# Designing a minibinder against a YCII-related protein

The target was a YCII-related domain-containing protein from Croceibacterium.

Target sequence: MTKNFVAMVERTEKWDRTKDAFEQEGFAEHAAYMGELERSGMIAMAGLLAESELILFVMRANDIEEVRKAFAADPMQQSGLARLIRLEEAHFRIGAPQRMGG

Starting binder sequence: SEEEEEEEAERMMRKAIALLRIFAKLAKGNPELVKILEEAKEEVSEAKKSGADREALERLFERMYRRMSEAAKSPGDERIVAAFDFGARLILFQ

Here is the predicted structure of the unmutated complex.
């Protein structure tokens, strides 16, 4: 049964704040990996929170460890540019993301 | 407002030029991809000068995705195309 999860990712002190995301070291590998997760339906939504600049993800997977492993495999988390700081299952009451694999 | 929309479009064009420059360097093993990216850089530069809007940039990126997908010759090229598409959407949707 596919479940929904909310994740928060922060940019670390290694992130070059004088550059955009696409200018960071390893961006192409990160972007390709995120594209794979999006195409598989694992990423339902993602975006930057305007004030905190944390990156919010809504993920779809069968269990929380699958999601944790997916973030651990992110090239930017492996290089230390980004870090997962929160992950928990979510039960949406309004605007639920489309189920994957149902 | 109209003024806020114009400032946002100009910012997107500046970011698009930077993205295109980065990917032209990454794609240098495939001259056809480089050509597509360099032509797009010139097109965005002219669009920025003429005050083109967000939709013009969206249409350009859509055309580029098709052309780049057709020009890709290897799994490495396909990863470059996917990464470019992701970066382009970061610019358009911020």
């Amino acid at each position: 049964m596919t479940k929904n999860f909310v994740a928060m990712v922060e940019r670390t002190e290694k992130w070059d704040r004088t550059k955009d995301a696409f200018e960071q070291e390893g961006f192409a590998e990160h972007a390709a990996y995120m594209g794979e997760l999006e195409r598989s339906g694992m990423i339902a939504m993602a975006g930057l929170l305007a004030e905190s600049e944390l990156i919010l993800f809504v993920m779809r997977a069968n269990d929380i460890e699958e999601v944790r492993k997916a973030f651990a495999a992110d090239p930017m988390q492996q290089s230390g540019l980004a870090r997962l700081i929160r992950l928990e299952e979510a039960h949406f009451r309004i605007g639920a993301p489309q189920r994957m694999g149902g | 407002s109209e003024e806020e929309e114009e400032e946002e479009a100009e910012r997107m064009m500046r970011k698009a030029i930077a993205l295109l420059r980065i990917f032209a360097k990454l794609a240098k093993g495939n001259p056809e991809l480089v050509k597509i990216l360099e032509e797009a850089k010139e097109e965005v530069s002219e669009a920025k000068k003429s005050g083109a809007d967000r939709e013009a940039l969206e249409r350009l990126f859509e055309r580029m995705y098709r052309r780049m997908s057709e020009a890709a010759k290897s799994p490495g090229d396909e990863r470059i195309v996917a990464a470019f598409d992701f970066g382009a959407r970061l610019i358009l949707f911020q």

Nothing was measured in a laboratory: all structures and effects on binding described here are computed predictions.

## Step 1: Position 19

Phenylalanine in place of the binder's Leu19 gave higher predicted affinity, and this design became the reference, the best so far, on which further changes were made and judged. Both side chains, on helix 1, packed against target Phe22. The partner stayed the same, so the gain probably came from a better fit between two aromatic rings.

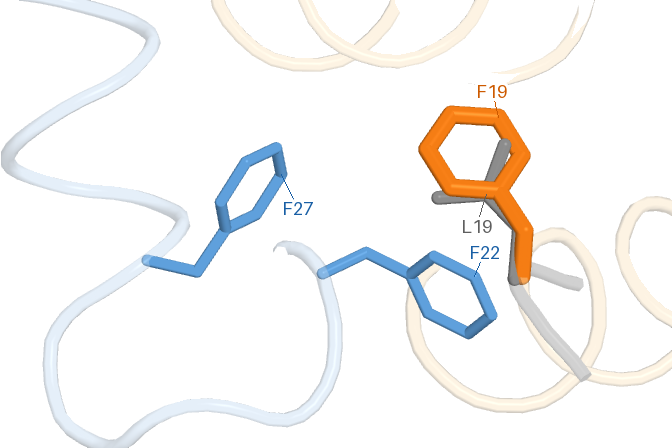
Phenylalanine (orange) in place of binder Leu19 (gray), with target Phe22 and Phe27 in blue. Here and below, any dashes link polar atoms that lie close in one sampled model; the text follows the consensus of the predictions, so the two can differ.

## Step 2: Positions 83 and 89

With serine in place of Ala83 and phenylalanine in place of Arg89, both on the binder's helix 4, predicted affinity was far lower, and the reference stood. Ala83 had nestled against target Ala28, Ala31 and Ala32, while binder Arg89 had formed a salt bridge with target Glu38. The altered binder could not be placed reliably on the target. A hydroxyl in a nonpolar patch, the loss of a charge pair, or both may have been responsible.

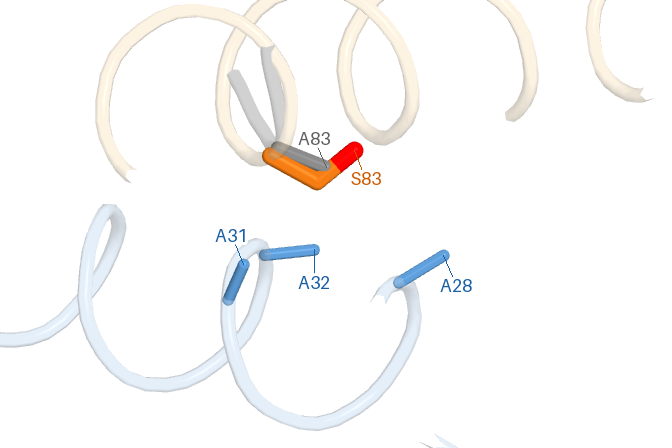
Serine in place of binder Ala83, with target Ala28, Ala31 and Ala32.

## Step 3: Position 91

Arginine in place of Ile91, on the binder's helix 4, lowered predicted affinity and was dropped. Like isoleucine, it lay against target Phe22, and binder Phe86 even gained a contact with target Gly35. A compact hydrocarbon presumably suited the target's ring better than a flexible side chain whose charged tip favors water.

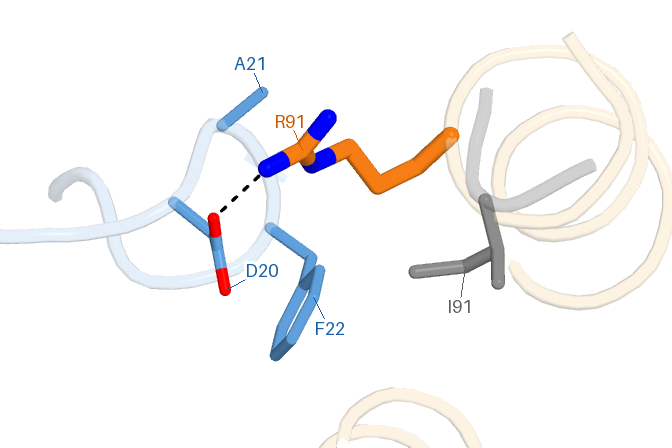
Arginine in place of binder Ile91, with target Asp20, Ala21 and Phe22.

## Step 4: Position 19

Valine in place of the binder's Phe19 made predicted affinity much lower, so phenylalanine stayed. Valine still reached target Phe22, but contacts shifted elsewhere. Binder Phe23 and Leu26 met target Ala28, binder Ala83 left it, and binder Ile91 parted from target Phe22. This suggested that the binder had settled differently around the small side chain, at the expense of helix 4.

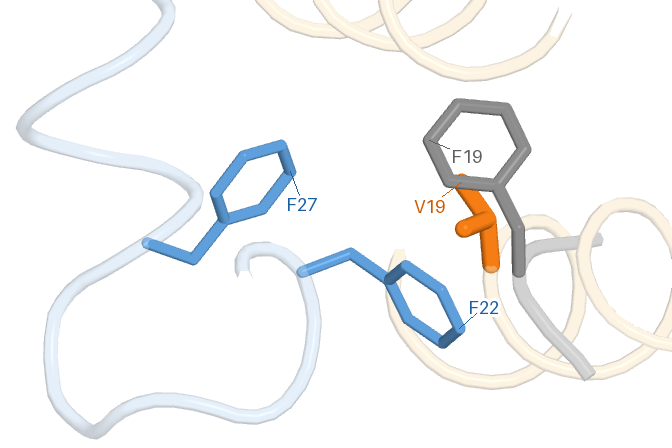
Valine in place of binder Phe19, with target Phe22 and Phe27.

## Step 5: Position 23

The change was histidine in place of Phe23, on the binder's helix 1. Predicted affinity was far lower, and it was discarded. Phenylalanine had rested against target Phe27, whereas histidine only grazed it. Although both are aromatic, histidine is smaller and more polar, which probably made it a poor cover for this hydrophobic ring.

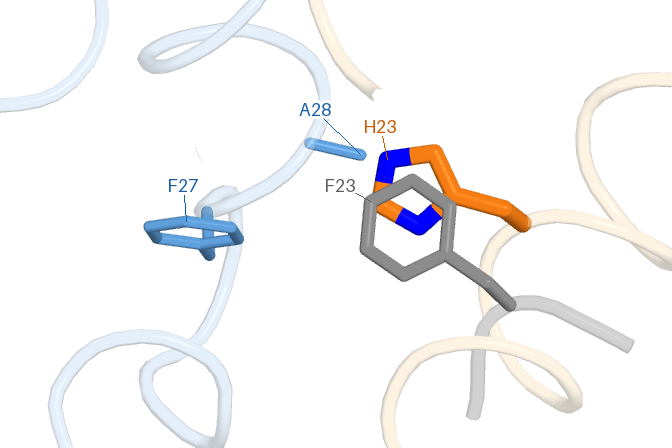
Histidine in place of binder Phe23, with target Phe27 and Ala28.

## Step 6: Positions 19 and 86

A binder with leucine in place of Phe19 and tyrosine in place of Phe86 had lower predicted affinity and was set aside. Leucine kept the contact with target Phe22. On helix 4, tyrosine retained the packing against target Ala31 and Met34, added target Phe27 and His30, and hydrogen-bonded to that histidine. Undoing step 1 could have explained the loss by itself, so tyrosine's own effect remained unclear; its added contacts did not make up the difference.

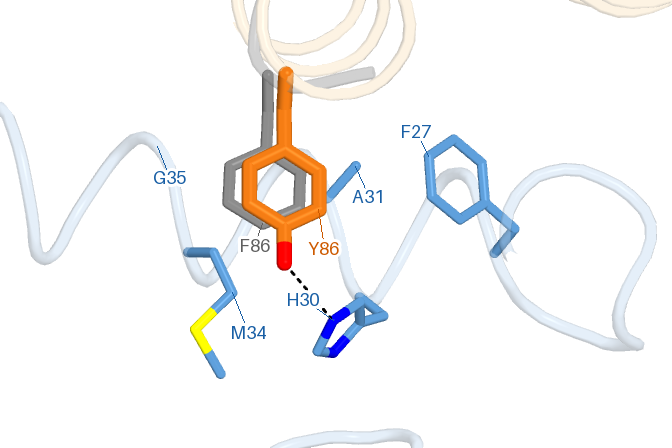
Tyrosine in place of binder Phe86, with target Phe27, His30, Ala31 and Met34.

## Step 7: Positions 82 and 83

The binder received tyrosine in place of Ala82 and lysine in place of Ala83. Predicted affinity was much lower, and neither was kept. Ala82 had made no lasting contact, but Ala83 had sat against target Ala28, Ala31 and Ala32. No dependable bound arrangement emerged for the variant. A long, charged lysine in that close nonpolar fit was a plausible cause, though tyrosine may have contributed.

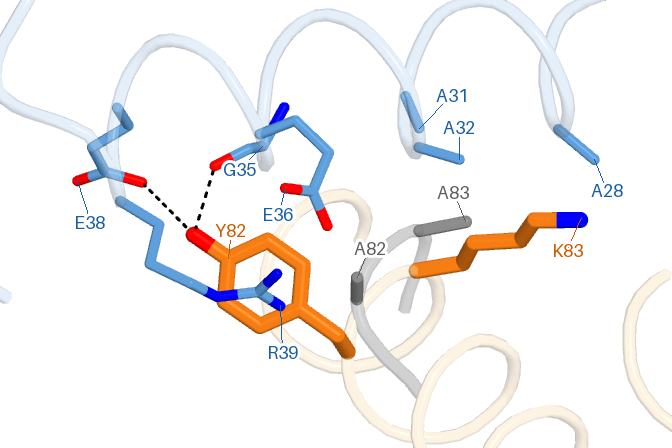
Tyrosine in place of binder Ala82 and lysine in place of binder Ala83, with target residues including Ala28, Ala31, Ala32 and Arg39.

## Step 8: Position 83

Phenylalanine in place of the binder's Ala83 gave far lower predicted affinity and was rejected. Where alanine had fitted against target Ala28, Ala31 and Ala32, the ring left the binder without a credible docking position. This single change showed that being hydrophobic was not enough here. The helices apparently approached too closely to admit a bulky side chain.

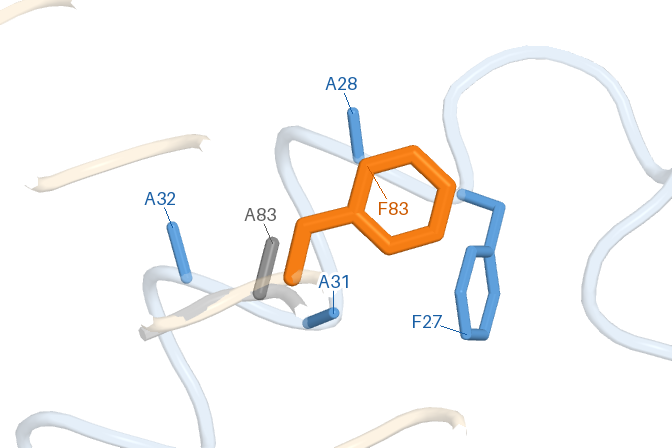
Phenylalanine in place of binder Ala83, with target Phe27, Ala28, Ala31 and Ala32.

## Step 9: Position 89

With phenylalanine in place of the binder's Arg89 as the only change, predicted affinity was much lower, and arginine stayed. The salt bridge to target Glu38 disappeared, and the ring found no stable partner. The charge pair therefore seemed important. This change could also have accounted for the large drop in step 2, leaving the effect of serine at binder position 83 unresolved.

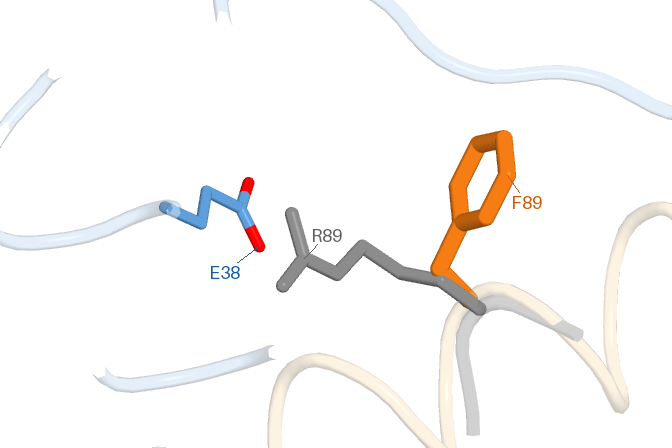
Phenylalanine in place of binder Arg89, with target Glu38.

## Step 10: Position 18

Asparagine in place of Ala18, on the binder's helix 1, left predicted affinity about the same and was not adopted. Alanine had touched target Phe22; asparagine instead formed a hydrogen bond with target Glu23. The two interactions may have been of similar worth, since a polar group must give up bonds to water to make a new one.

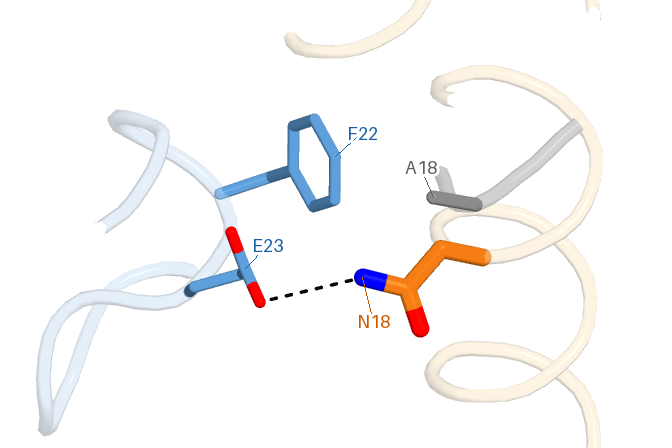
Asparagine in place of binder Ala18, with target Phe22 and Glu23.

## Step 11: Positions 18 and 86

The binder received arginine in place of Ala18 and valine in place of Phe86. Predicted affinity was far higher, and both entered the reference. Arginine preserved alanine's contact with target Phe22 and added salt bridges to target Asp20 and Glu23. Valine kept the contact with target Ala31 but gave up target Met34.

Arginine's hydrocarbon stem and positive tip looked well matched to a ring flanked by acids, while valine may have let helix 4 sit more comfortably. Neither change was made alone, so the credit belonged to the pair.

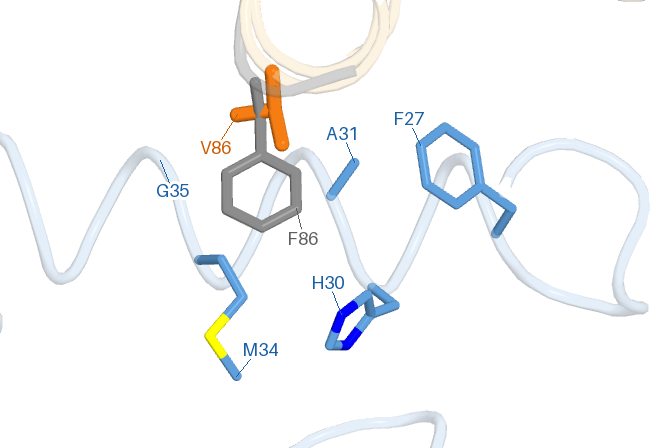
Valine in place of binder Phe86, with target Phe27, His30, Ala31 and Met34.

## Step 12: Position 52

Glycine in place of Ala52, in a binder loop, made no appreciable difference to predicted affinity, and the reference stood. Neither residue had a steady contact with the target. Elsewhere, a salt bridge between binder Arg79 and target Glu36 was lost, for no evident reason, hinting that this particular charge pair contributed little.

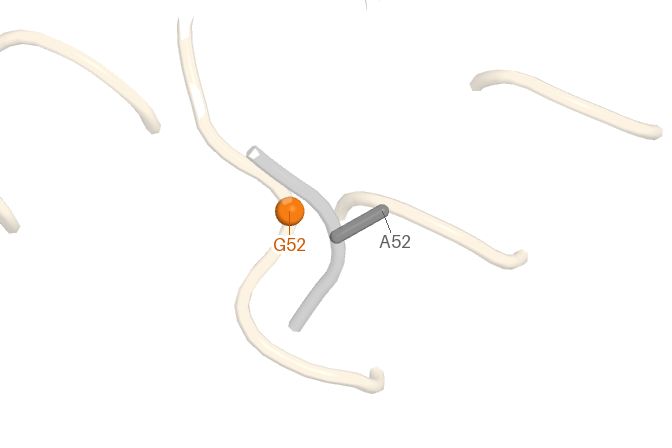
Glycine in place of binder Ala52, with no target residue near enough to be drawn.

## Step 13: Position 19

Leucine in place of Phe19, now in a binder carrying Arg18 and Val86, gave lower predicted affinity and was not retained. Leucine still met target Phe22, and binder Arg18 gained packing against target Glu23. The result agreed with steps 1 and 4: all three side chains reached the same partner, but the broad aromatic ring appeared to cover it best.

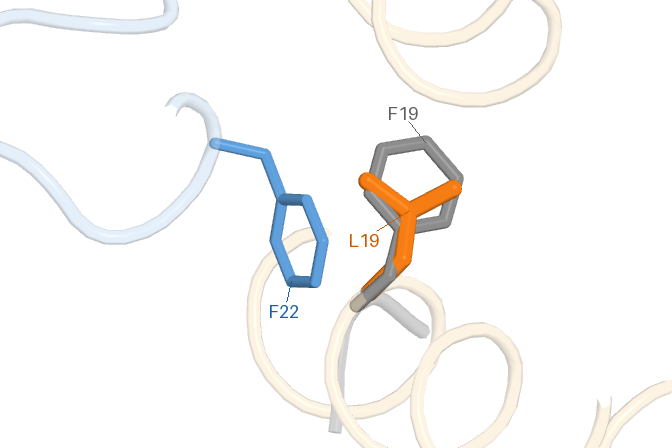
Leucine in place of binder Phe19, with target Phe22.

## Step 14: Position 18

With histidine in place of the binder's Arg18, predicted affinity was lower, so arginine remained. Histidine lay against target Phe22 and Glu23 and hydrogen-bonded to the latter, but the salt bridges to target Asp20 and Glu23 were gone. Histidine is shorter and mostly uncharged at neutral pH. Together with the asparagine of step 10, it suggested that charge and reach offered more here than a neutral hydrogen bond.

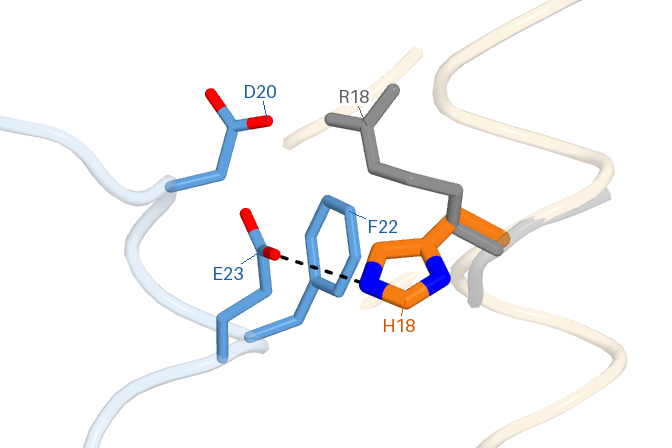
Histidine in place of binder Arg18, with target Asp20, Phe22 and Glu23.

## Step 15: Position 82

Isoleucine in place of Ala82, on the binder's helix 4, produced higher predicted affinity and joined the reference. Alanine had merely brushed target Ala32, whereas isoleucine packed against target Ala32, Gly35 and Arg39. Binder Tyr65, on helix 3, also gained a hydrogen bond to target Arg39. Glycine leaves a hollow on a helix surface, and the larger side chain probably helped fill it.

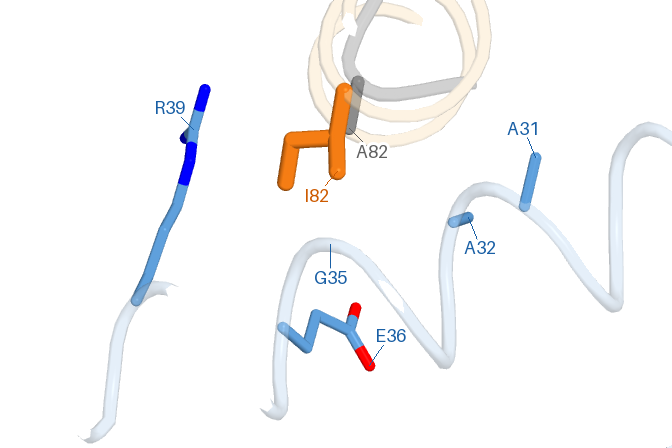
Isoleucine in place of binder Ala82, with target Ala31, Ala32, Gly35, Glu36 and Arg39.

## Step 16: Position 53

Serine in place of the binder's Asp53 left predicted affinity essentially unchanged and was not carried forward. This loop position had no persistent target contact before or after, which probably explained why removing a charge mattered so little.

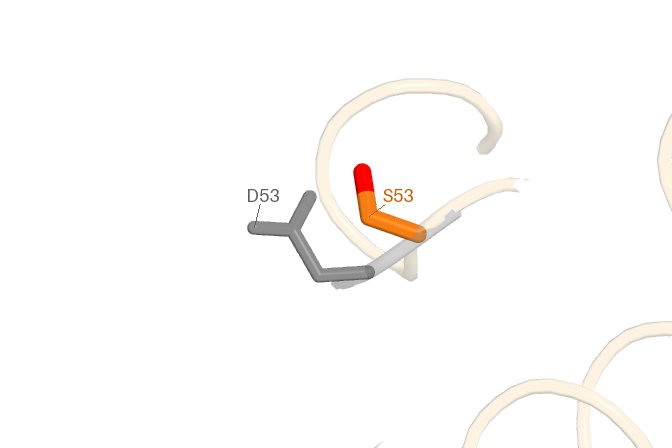
Serine in place of binder Asp53, with no target residue close enough to appear.

## Step 17: Positions 26 and 42

The binder was given lysine in place of Leu26 on helix 1 and alanine in place of Glu42 on helix 2. Predicted affinity stayed roughly level, and neither was adopted. Lysine packed against target Ala28, which leucine had only skimmed, while binder position 42 had no steady partner in either form. The fuller contact brought no visible benefit, although opposing effects of the two changes could not be excluded.

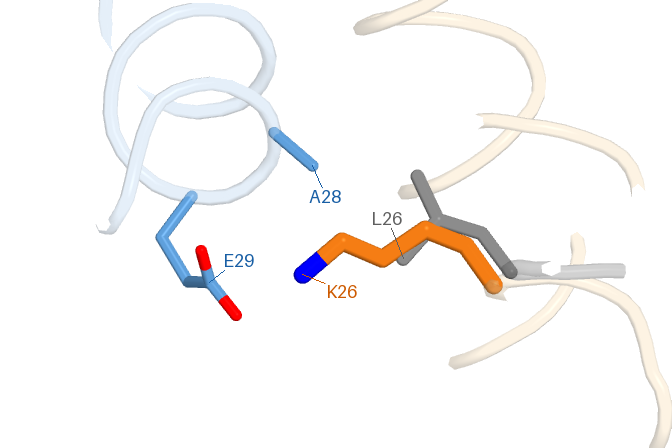
Lysine in place of binder Leu26, with target Ala28 and Glu29.

## Step 18: Position 90

With isoleucine in place of Leu90, on the binder's helix 4, predicted affinity was about the same, and leucine stayed. Both residues leaned on target Phe27. They share their size and nonpolar character, and this contact apparently tolerated the difference in branching.

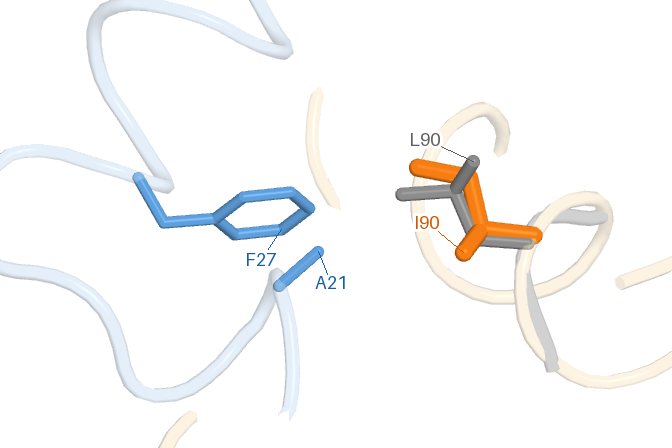
Isoleucine in place of binder Leu90, with target Ala21 and Phe27.

## The resulting design

The best design was the reference established in step 15. It carried arginine in place of Ala18, phenylalanine in place of Leu19, isoleucine in place of Ala82 and valine in place of Phe86. Its predicted affinity was far higher than that of the starting binder, and its interface was modelled with confidence.

Final binder sequence: SEEEEEEEAERMMRKAIRFLRIFAKLAKGNPELVKILEEAKEEVSEAKKSGADREALERLFERMYRRMSEAAKSPGDERIVIAFDVGARLILFQ

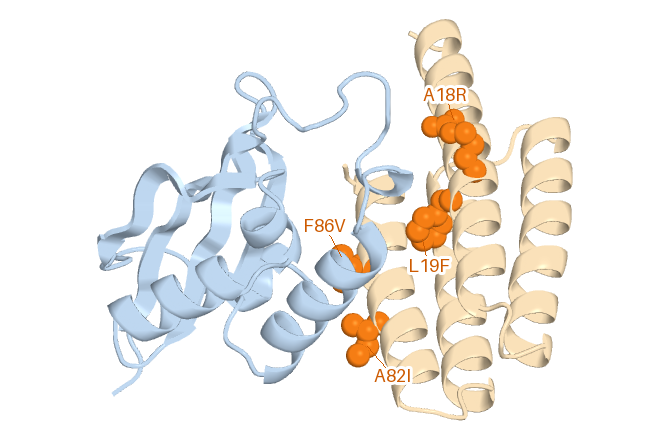
The whole final complex, with the target in pale blue, the binder in pale orange and the side chains that differ from the start as orange spheres.

## What this target wants from a binder

Around target Phe22 and Phe27, the predictions favored a hydrophobic cover: phenylalanine at binder positions 19 and 23, isoleucine at 91, and either leucine or isoleucine at 90. Binder Ile22 also lay against target Phe22 but was never varied.

Opposite the target's acids, they favored well-placed positive charges, with binder Arg18 reaching target Asp20 and Glu23 and binder Arg89 pairing with target Glu38. The bridge from binder Lys15 to target Asp20 went untested, while that from binder Arg79 to target Glu36 seemed dispensable.

Along the target's alanine-rich helix, they favored side chains sized to the available room: alanine at binder position 83 and the larger isoleucine at 82. Valine at binder position 86 was supported only in combination with Arg18. Changes at binder loop positions 52 and 53 offered no predicted gain.

The choices to avoid in the binder, according to the predictions, were smaller aliphatic residues at 19, histidine in place of Arg18 or Phe23, bulk at 83, arginine at 91, and trading the salt bridge at 89 for a nonpolar ring.